Substitutions in a nanobody directed against a Pseudomonas DUF4156 domain-containing protein

The target was a DUF4156 domain-containing protein from Pseudomonas, with the sequence: MPLHQAPSIHLAAALLAIALLPGCTTQLTEKGQQVNLVTASSVNACDLVDTFTLQGNSADDAINLAFNRAGELGADSMGVKSVDEEGEIKALAFNCQR

The starting nanobody, numbered sequentially along its chain, was: EVQLLESGGGEVQPGGSLRLSCAASGFKSYIIMMSWYRQAPGKQREWVSTIQVSGTTDYAESVKGRFTISRDNAKNTLYLQMSSLRAEDTAVYYCAALAIPLGSVDGLELKDENYWGQGTLVTVKP

Structure prediction before any mutation:
């Protein structure tokens, strides 16, 4: 007795799931969620960890990618230099806790 | 024409509730943080609550558990749900936004732009 569903149905469902991923905003990782924003007025007491440029699918997507990258770098904070509607973001990762 | 427009203020009895709104329009830059501040008569402006673009929220100790900040990104609108209102909550409430300008910036400097609304009056009557 065949208990398996037709393989083509599962493959079609998998392809639909893959096709939906490019249109979604990147989710914040656990480390990315712990990163705080710093501003021009609050950054003076922070140590620079790194600078980076990323390309997301949108400004919202790029912001989340930047939070996640700062978290991966071990930073506790991030400053945003620029972001455009096409999803290019320039950011700085900082350590502001002492 | 950048604009922050608050609404929802009014008179309320102690223990009552109000929801403030702040509609943001005309921004050519990316809003990374929005906040509520308030200023009672004869007092300095004080911070009330902030929501970051990540969804992270924070509150002044005096309003924790009674006020809830939220943002509807689709409508580009900030909210403050106020509950259990007290006489000391009487103030003009201001919406503020912090935005990152579009385009290139030099060096390692951060350049942010702060924007303020005109305020909406909340009066809690005895």
């Amino acid at each position: 007795m065949p208990l398996h569903q037709a393989p083509s149905i599962h493959l079609a469902a998998a392809l639909l799931a893959i096709a939906l991923l490019p249109g979604c905003t990147t989710q914040l990782t656990e480390k990315g969620q712990q990163v705080n924003l710093v501003t021009a007025s609050s950054v003076n007491a922070c140590d620079l960890v790194d600078t980076f440029t990323l390309q997301g699918n949108s400004a919202d997507d790029a912001i989340n990618l930047a939070f996640n990258r700062a978290g991966e770098l071990g930073a506790d904070s991030m400053g945003v230099k620029s972001v455009d509607e096409e999803g290019e973001i320039k950011a700085l990762a900082f350590n502001c806790q002492r | 024409e950048v604009q922050l427009l608050e609404s929802g203020g009014g008179e309320v009895q102690p223990g009552g509730s109000l929801r403030l709104s702040c509609a943001a329009s005309g921004f050519k830059s990316y809003i990374i943080m929005m906040s509520w501040y308030r200023q009672a008569p004869g007092k300095q402006r004080e911070w009330v609550s902030t929501i970051q673009v990540s969804g992270t929220t924070d509150y002044a100790e005096s309003v924790k558990g009674r006020f809830t900040i939220s943002r509807d990104n689709a409508k580009n609108t900030l909210y403050l749900q106020m509950s259990s209102l007290r006489a000391e909550d009487t103030a003009v409430y201001y919406c503020a936004a912090l935005a990152i300008p579009l385009g290139s910036v030099d060096g390692l400097e951060l350049k942010d732009e702060n924007y303020w609304g005109q305020g909406t009056l909340v009066t809690v009557k005895p």

All structures and binding effects reported here came from computation, not measurement.

Step 1. The predicted outcome of S54N, in CDR2, was a gain in binding. Serine had packed against target F67. Asparagine kept that contact, reached target L28 and hydrogen-bonded to the backbone of target G32 and V35, while binder Q52 gained a bond to the V35 backbone. The longer amide side chain probably reached backbone groups that serine could not. S54N entered the parent sequence, the best design so far.

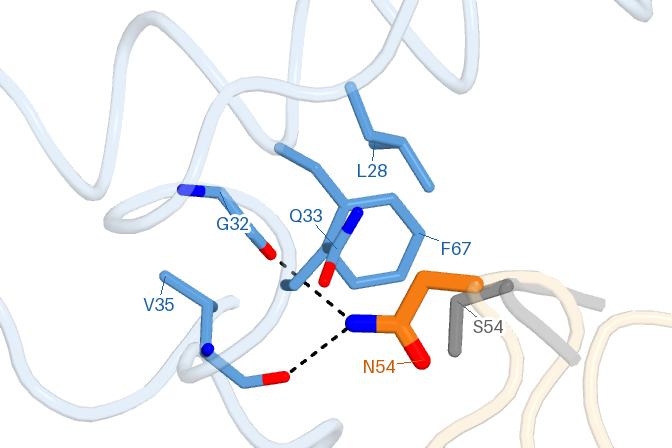
S54N is shown with the old side chain in gray, the new one in orange, and target L28, G32, Q33, V35 and F67 in blue. Here and below, any dashes link polar atoms that lie close in one sampled model; the text counts only contacts that most of the models share.

Step 2. Variant Q52D, in CDR2, had far lower predicted affinity than the parent sequence. Glutamine had hydrogen-bonded to the backbone of target V35 and L37 and rested against N36 and L37. With aspartate, the binder could not be placed reliably. A shorter, charged side chain that cannot donate hydrogen bonds was probably a poor partner for this backbone, and Q52 was retained.

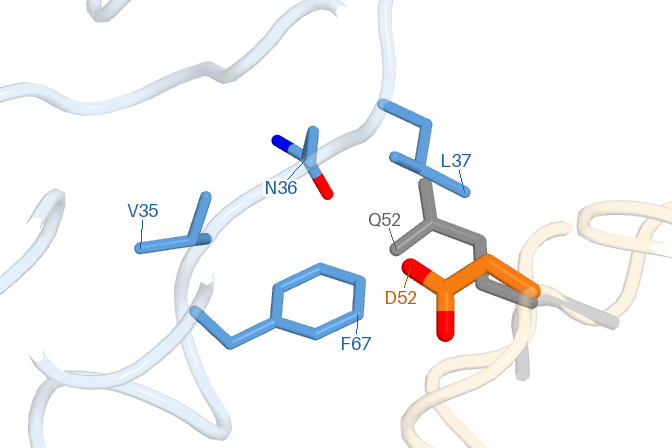
Q52D is laid onto the parent pose beside target V35, N36, L37 and F67.

Step 3. Modelled binding with D112V, in CDR3, worsened sharply. Aspartate had accepted a hydrogen bond from the backbone of target A40. Valine has no polar side-chain atom to take over that role, which may explain why no credible complex emerged. The substitution was discarded.

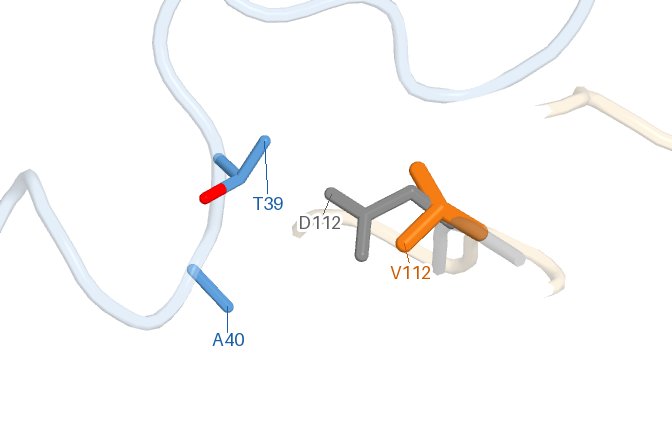
D112V is shown with target T39 and A40.

Step 4. With S104F, in CDR3, the binder was expected to bind about equally well. Serine had only grazed target S82, E88 and K90, and phenylalanine found no lasting contact, although binder V105 gained packing against target K81. The ring apparently had no surface to settle on. The parent sequence kept S104.

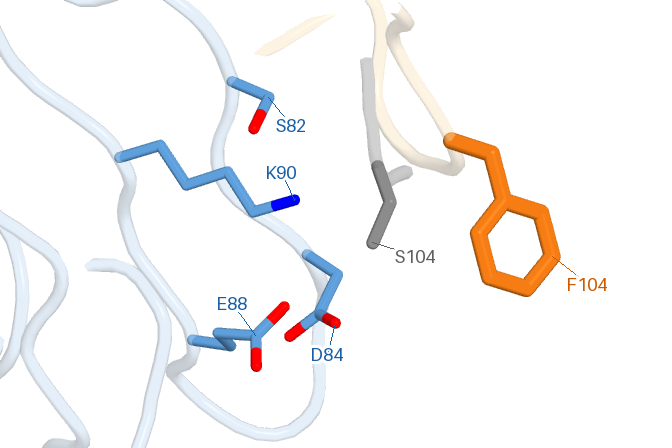
S104F is shown with target S82, D84, E88 and K90.

Step 5. The model suggested that D112I left affinity far lower than before. Replacing the aspartate that bonded to the target A40 backbone again left the binding arrangement uncertain. Isoleucine offers more nonpolar surface than valine, but this seemingly could not make up for the polar contact. D112 was kept.

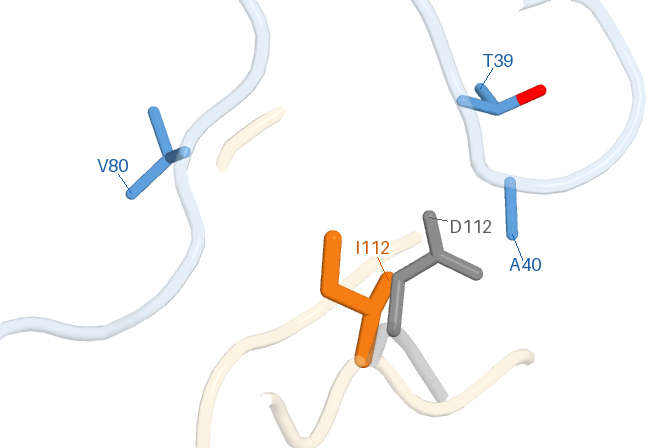
D112I is laid onto the parent pose beside target T39, A40 and V80.

Step 6. For predicted binding, Y30G in CDR1 was detrimental. Tyrosine had lain against target A59, D60, I63 and V83 and hydrogen-bonded to D60, whereas glycine only brushed D60 and I63. Binder Q52 also lost its bond to target V35, and binder G107 and L110 lost contacts with target K81. The ring may therefore have steadied the wider interface, and it was retained.

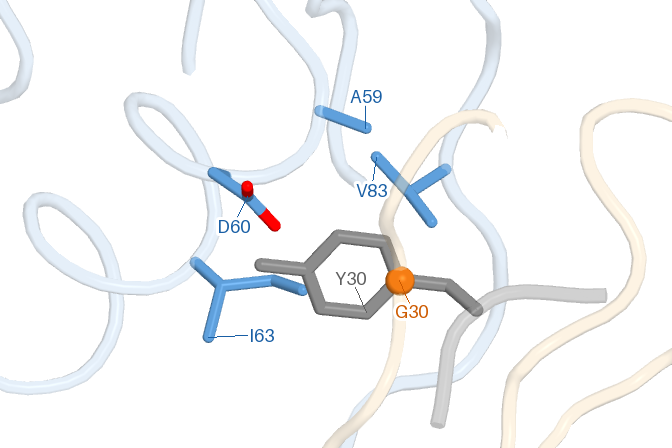
Y30G is shown with target A59, D60, I63 and V83.

Step 7. The computed outcome of Q52E was a large loss of binding. Glutamine had bonded to the backbone of target V35 and L37, but glutamate gave no dependable complex. Because the two side chains are nearly identical in shape, the added charge or the missing amide donor was the likely cause. The parent sequence was unchanged.

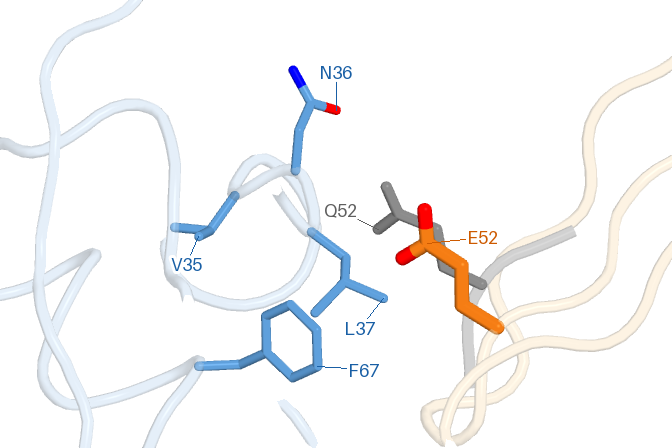
Q52E is shown with target V35, N36, L37 and F67.

Step 8. Variant N54Y had much lower modelled affinity than the parent sequence. Asparagine had fitted against target L28 and F67 while bonding to the backbone of G32 and V35. The tyrosine variant had no well-defined position on the target, perhaps because its ring was too bulky to lie so near that backbone. N54 stayed.

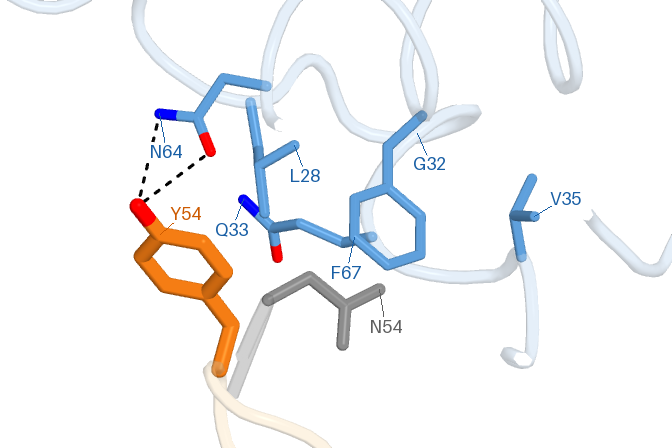
N54Y is shown with target L28, G32, Q33, V35, N64 and F67.

Step 9. Predicted binding with V53L, in CDR2, worsened greatly. Valine had packed against target F67, and leucine yielded no trustworthy arrangement. Both are hydrophobic, so the extra length or different branching of leucine probably fitted badly between the hydrogen-bonding binder residues Q52 and N54. V53 was retained.

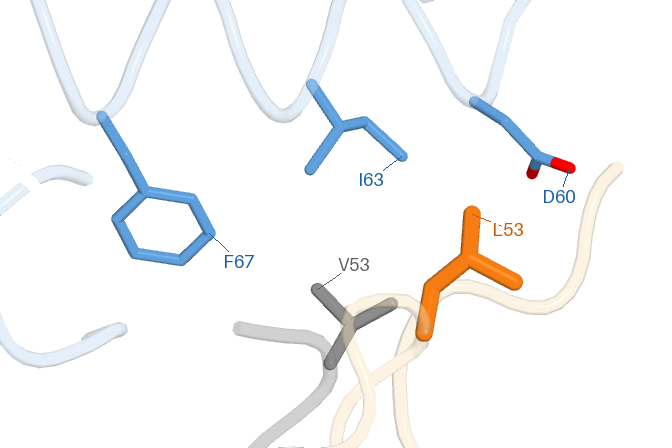
V53L is shown with target D60, I63 and F67.

Step 10. With Q52P, the binder was expected to bind less well. Proline still touched target L37 but lacked glutamine's packing against N36 and its bonds to the V35 and L37 backbone. A new contact between binder L110 and target V38 apparently did not offset the missing amide. The substitution was not carried forward.

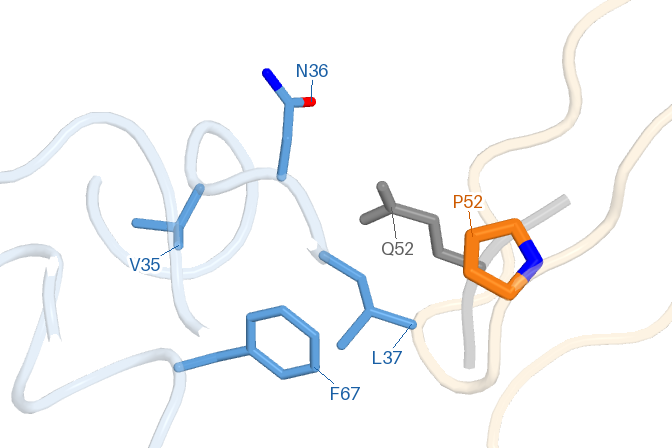
Q52P is shown with target V35, N36, L37 and F67.

Step 11. The model suggested that N54M left affinity lower than before. Methionine preserved the packing against target L28 and F67 but not the bonds to G32 and V35, and binder Q52 lost its bonds to the target backbone as well. Nonpolar contact alone thus seemed a poor replacement for hydrogen bonds that may have supported one another. N54 was kept.

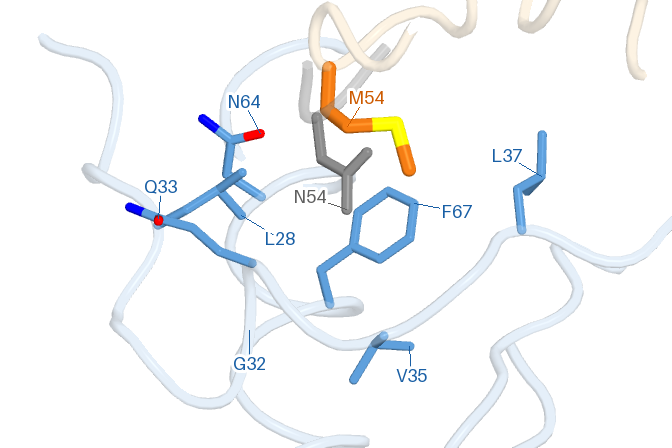
N54M is shown with target L28, G32, V35, L37 and F67.

Step 12. For computed binding, D112L was strongly detrimental. Leucine could not reproduce aspartate's bond to the target A40 backbone, and no reliable complex was obtained. Since leucine lacks the beta branching of valine and isoleucine, their shared lack of polarity was the simpler explanation. The parent sequence kept D112.

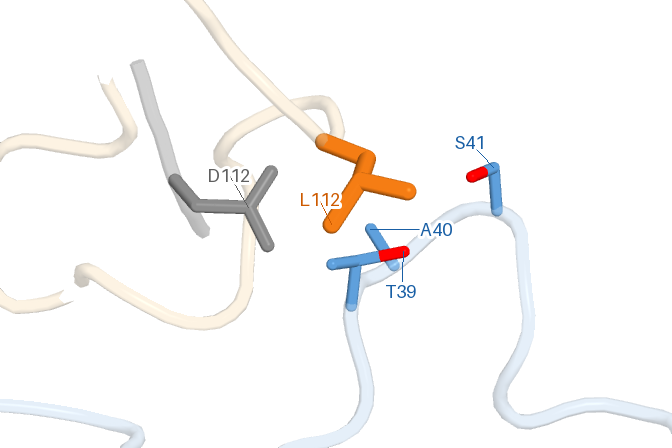
D112L is laid onto the parent pose beside target T39, A40 and S41.

Step 13. The predicted outcome of M33D, in CDR1, was a loss of binding. Methionine had rested on target L37, whereas aspartate made no persistent contact, and binder G107 and L110 lost their contacts with target K81. A short, charged side chain was presumably ill suited to covering a leucine. M33 remained.

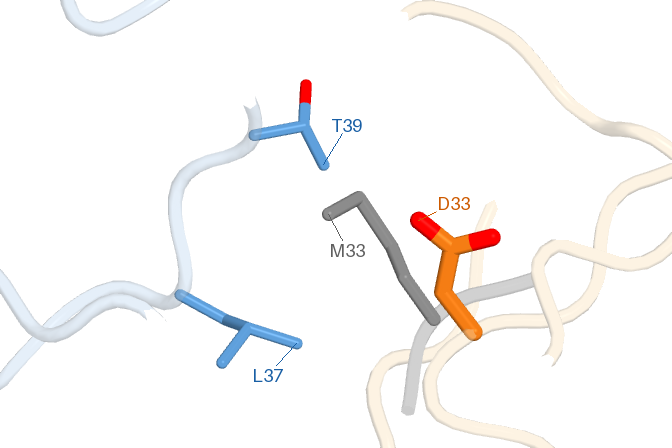
M33D is shown with target L37 and T39.

Step 14. Variant N54D had far lower computed affinity than the parent sequence. Asparagine had bonded to the backbone of target G32 and V35, but with aspartate the binder's placement was unresolved. Aspartate is similar in size, yet it cannot donate hydrogen bonds and would repel backbone carbonyl oxygens, which plausibly accounted for the loss. It was not adopted.

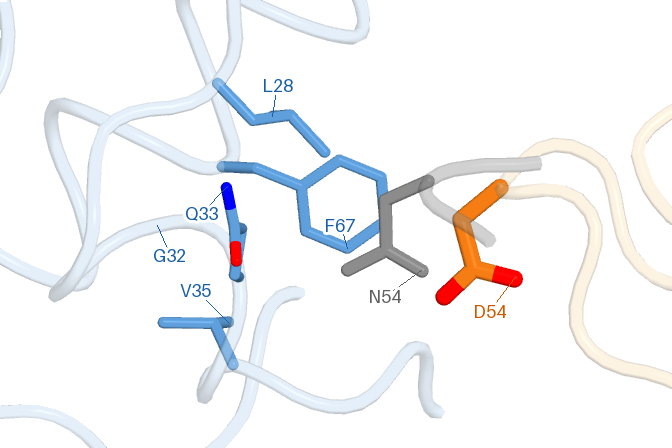
N54D is shown with target L28, G32, Q33, V35 and F67.

Step 15. Modelled binding with Q52W worsened severely. Glutamine had run alongside target V35, N36 and L37, whereas tryptophan produced no convincing complex. Although tryptophan can donate a hydrogen bond, its large, rigid ring probably could not follow the target backbone as the slender amide had. Q52 was again retained.

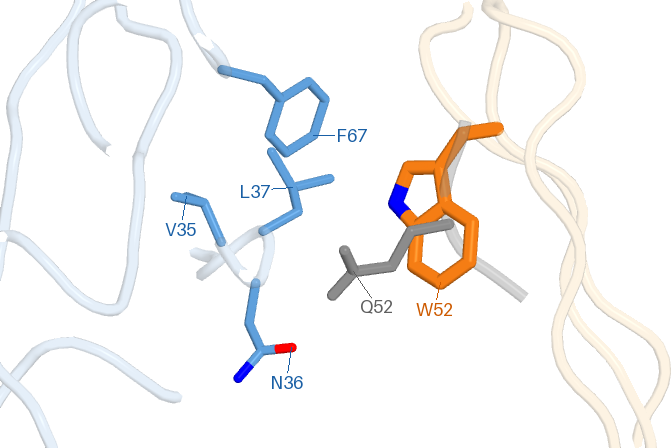
Q52W is shown with target V35, N36, L37 and F67.

Step 16. With T56R, in CDR2, the binder was expected to bind better. Threonine had hydrogen-bonded to the backbone of target Q33. Arginine bonded instead to the backbone of target Q34 and lay against N36, while binder V105 gained contact with target K81. No salt bridge appeared, so the benefit may have come from a long side chain able both to pack and to donate hydrogen bonds. T56R joined the parent sequence.

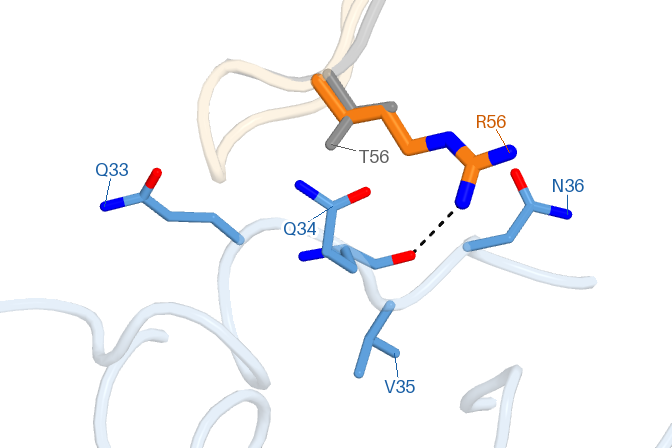
T56R is shown with target Q33, Q34, V35 and N36.

Step 17. The model suggested that Q52N left affinity far lower than before. Asparagine touched target L37 but lost glutamine's backbone bonds and its packing against N36. Binder M33 also lost contact with target L37, and binder N54 with target L28 and G32, although binder R56 gained a bond to target N36 and binder L110 reached target T39. The amide, one methylene shorter, apparently fell short of its partners. The substitution was discarded.

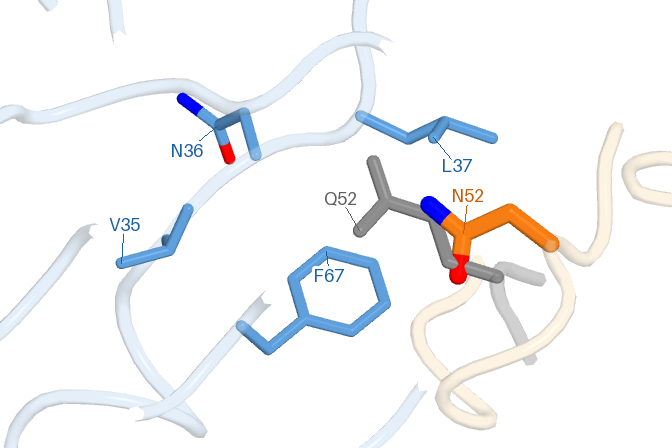
Q52N is shown with target V35, N36, L37 and F67.

Step 18. For predicted binding, I32L in CDR1 was strongly beneficial. Isoleucine had packed against target L37, whereas leucine met target V80. Binder L110 gained contact with target T39, and binder L108 lost contact with target L92. Leucine's shape may have suited this hydrophobic surface better, although the contacts alone did not explain so large a gain. I32L was carried forward.

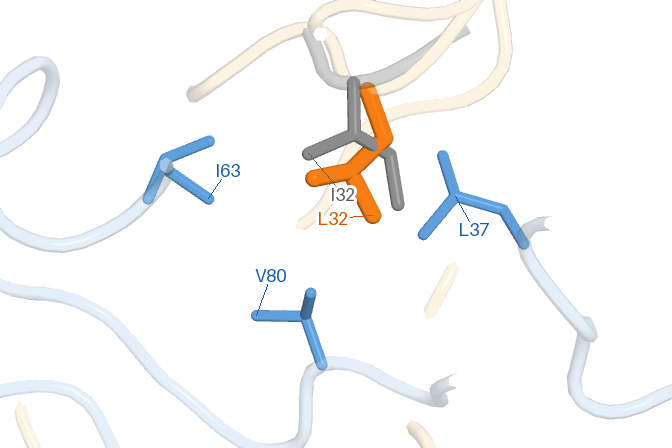
I32L is shown with target L37, I63 and V80.

The best design overall combined I32L, S54N and T56R. It had a confidently modelled interface and was predicted to bind far better than the starting nanobody.

Its sequence was: EVQLLESGGGEVQPGGSLRLSCAASGFKSYILMMSWYRQAPGKQREWVSTIQVNGRTDYAESVKGRFTISRDNAKNTLYLQMSSLRAEDTAVYYCAALAIPLGSVDGLELKDENYWGQGTLVTVKP

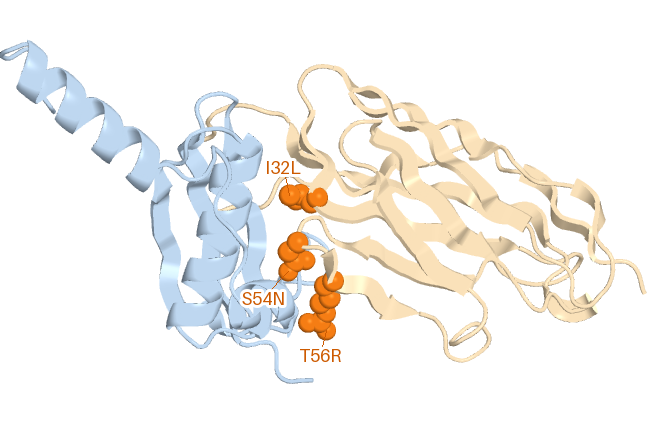
The whole final complex is shown with the target in pale blue, the binder in pale orange and the side chains that differ from the start as orange spheres.

Taken together, the predictions favored a binder whose CDR2 hydrogen-bonded to the target backbone between G32 and L37. This called for glutamine at binder position 52, asparagine at 54 and arginine over threonine at 56, with a compact valine at 53 against target I63 and F67. Every replacement tried for Q52 lowered predicted binding, and the contacts did not explain why proline cost the least. In CDR1, the predictions favored tyrosine at 30 against target A59, D60, I63 and V83, leucine at 32 against target V80, and methionine at 33 against target L37.

In CDR3, the predictions favored aspartate at 112 as a partner for the target A40 backbone, although no other polar residue was tried there. Binder L98, I100, L102, V105 and L110 supplied further packing but were not varied, and an aromatic ring at 104 brought no benefit. The changes to avoid, according to the predictions, were acidic side chains at 33, 52 or 54, bulky rings at 52 or 54, a shorter amide or proline at 52, leucine at 53, methionine at 54, glycine at 30, and aliphatic side chains at 112.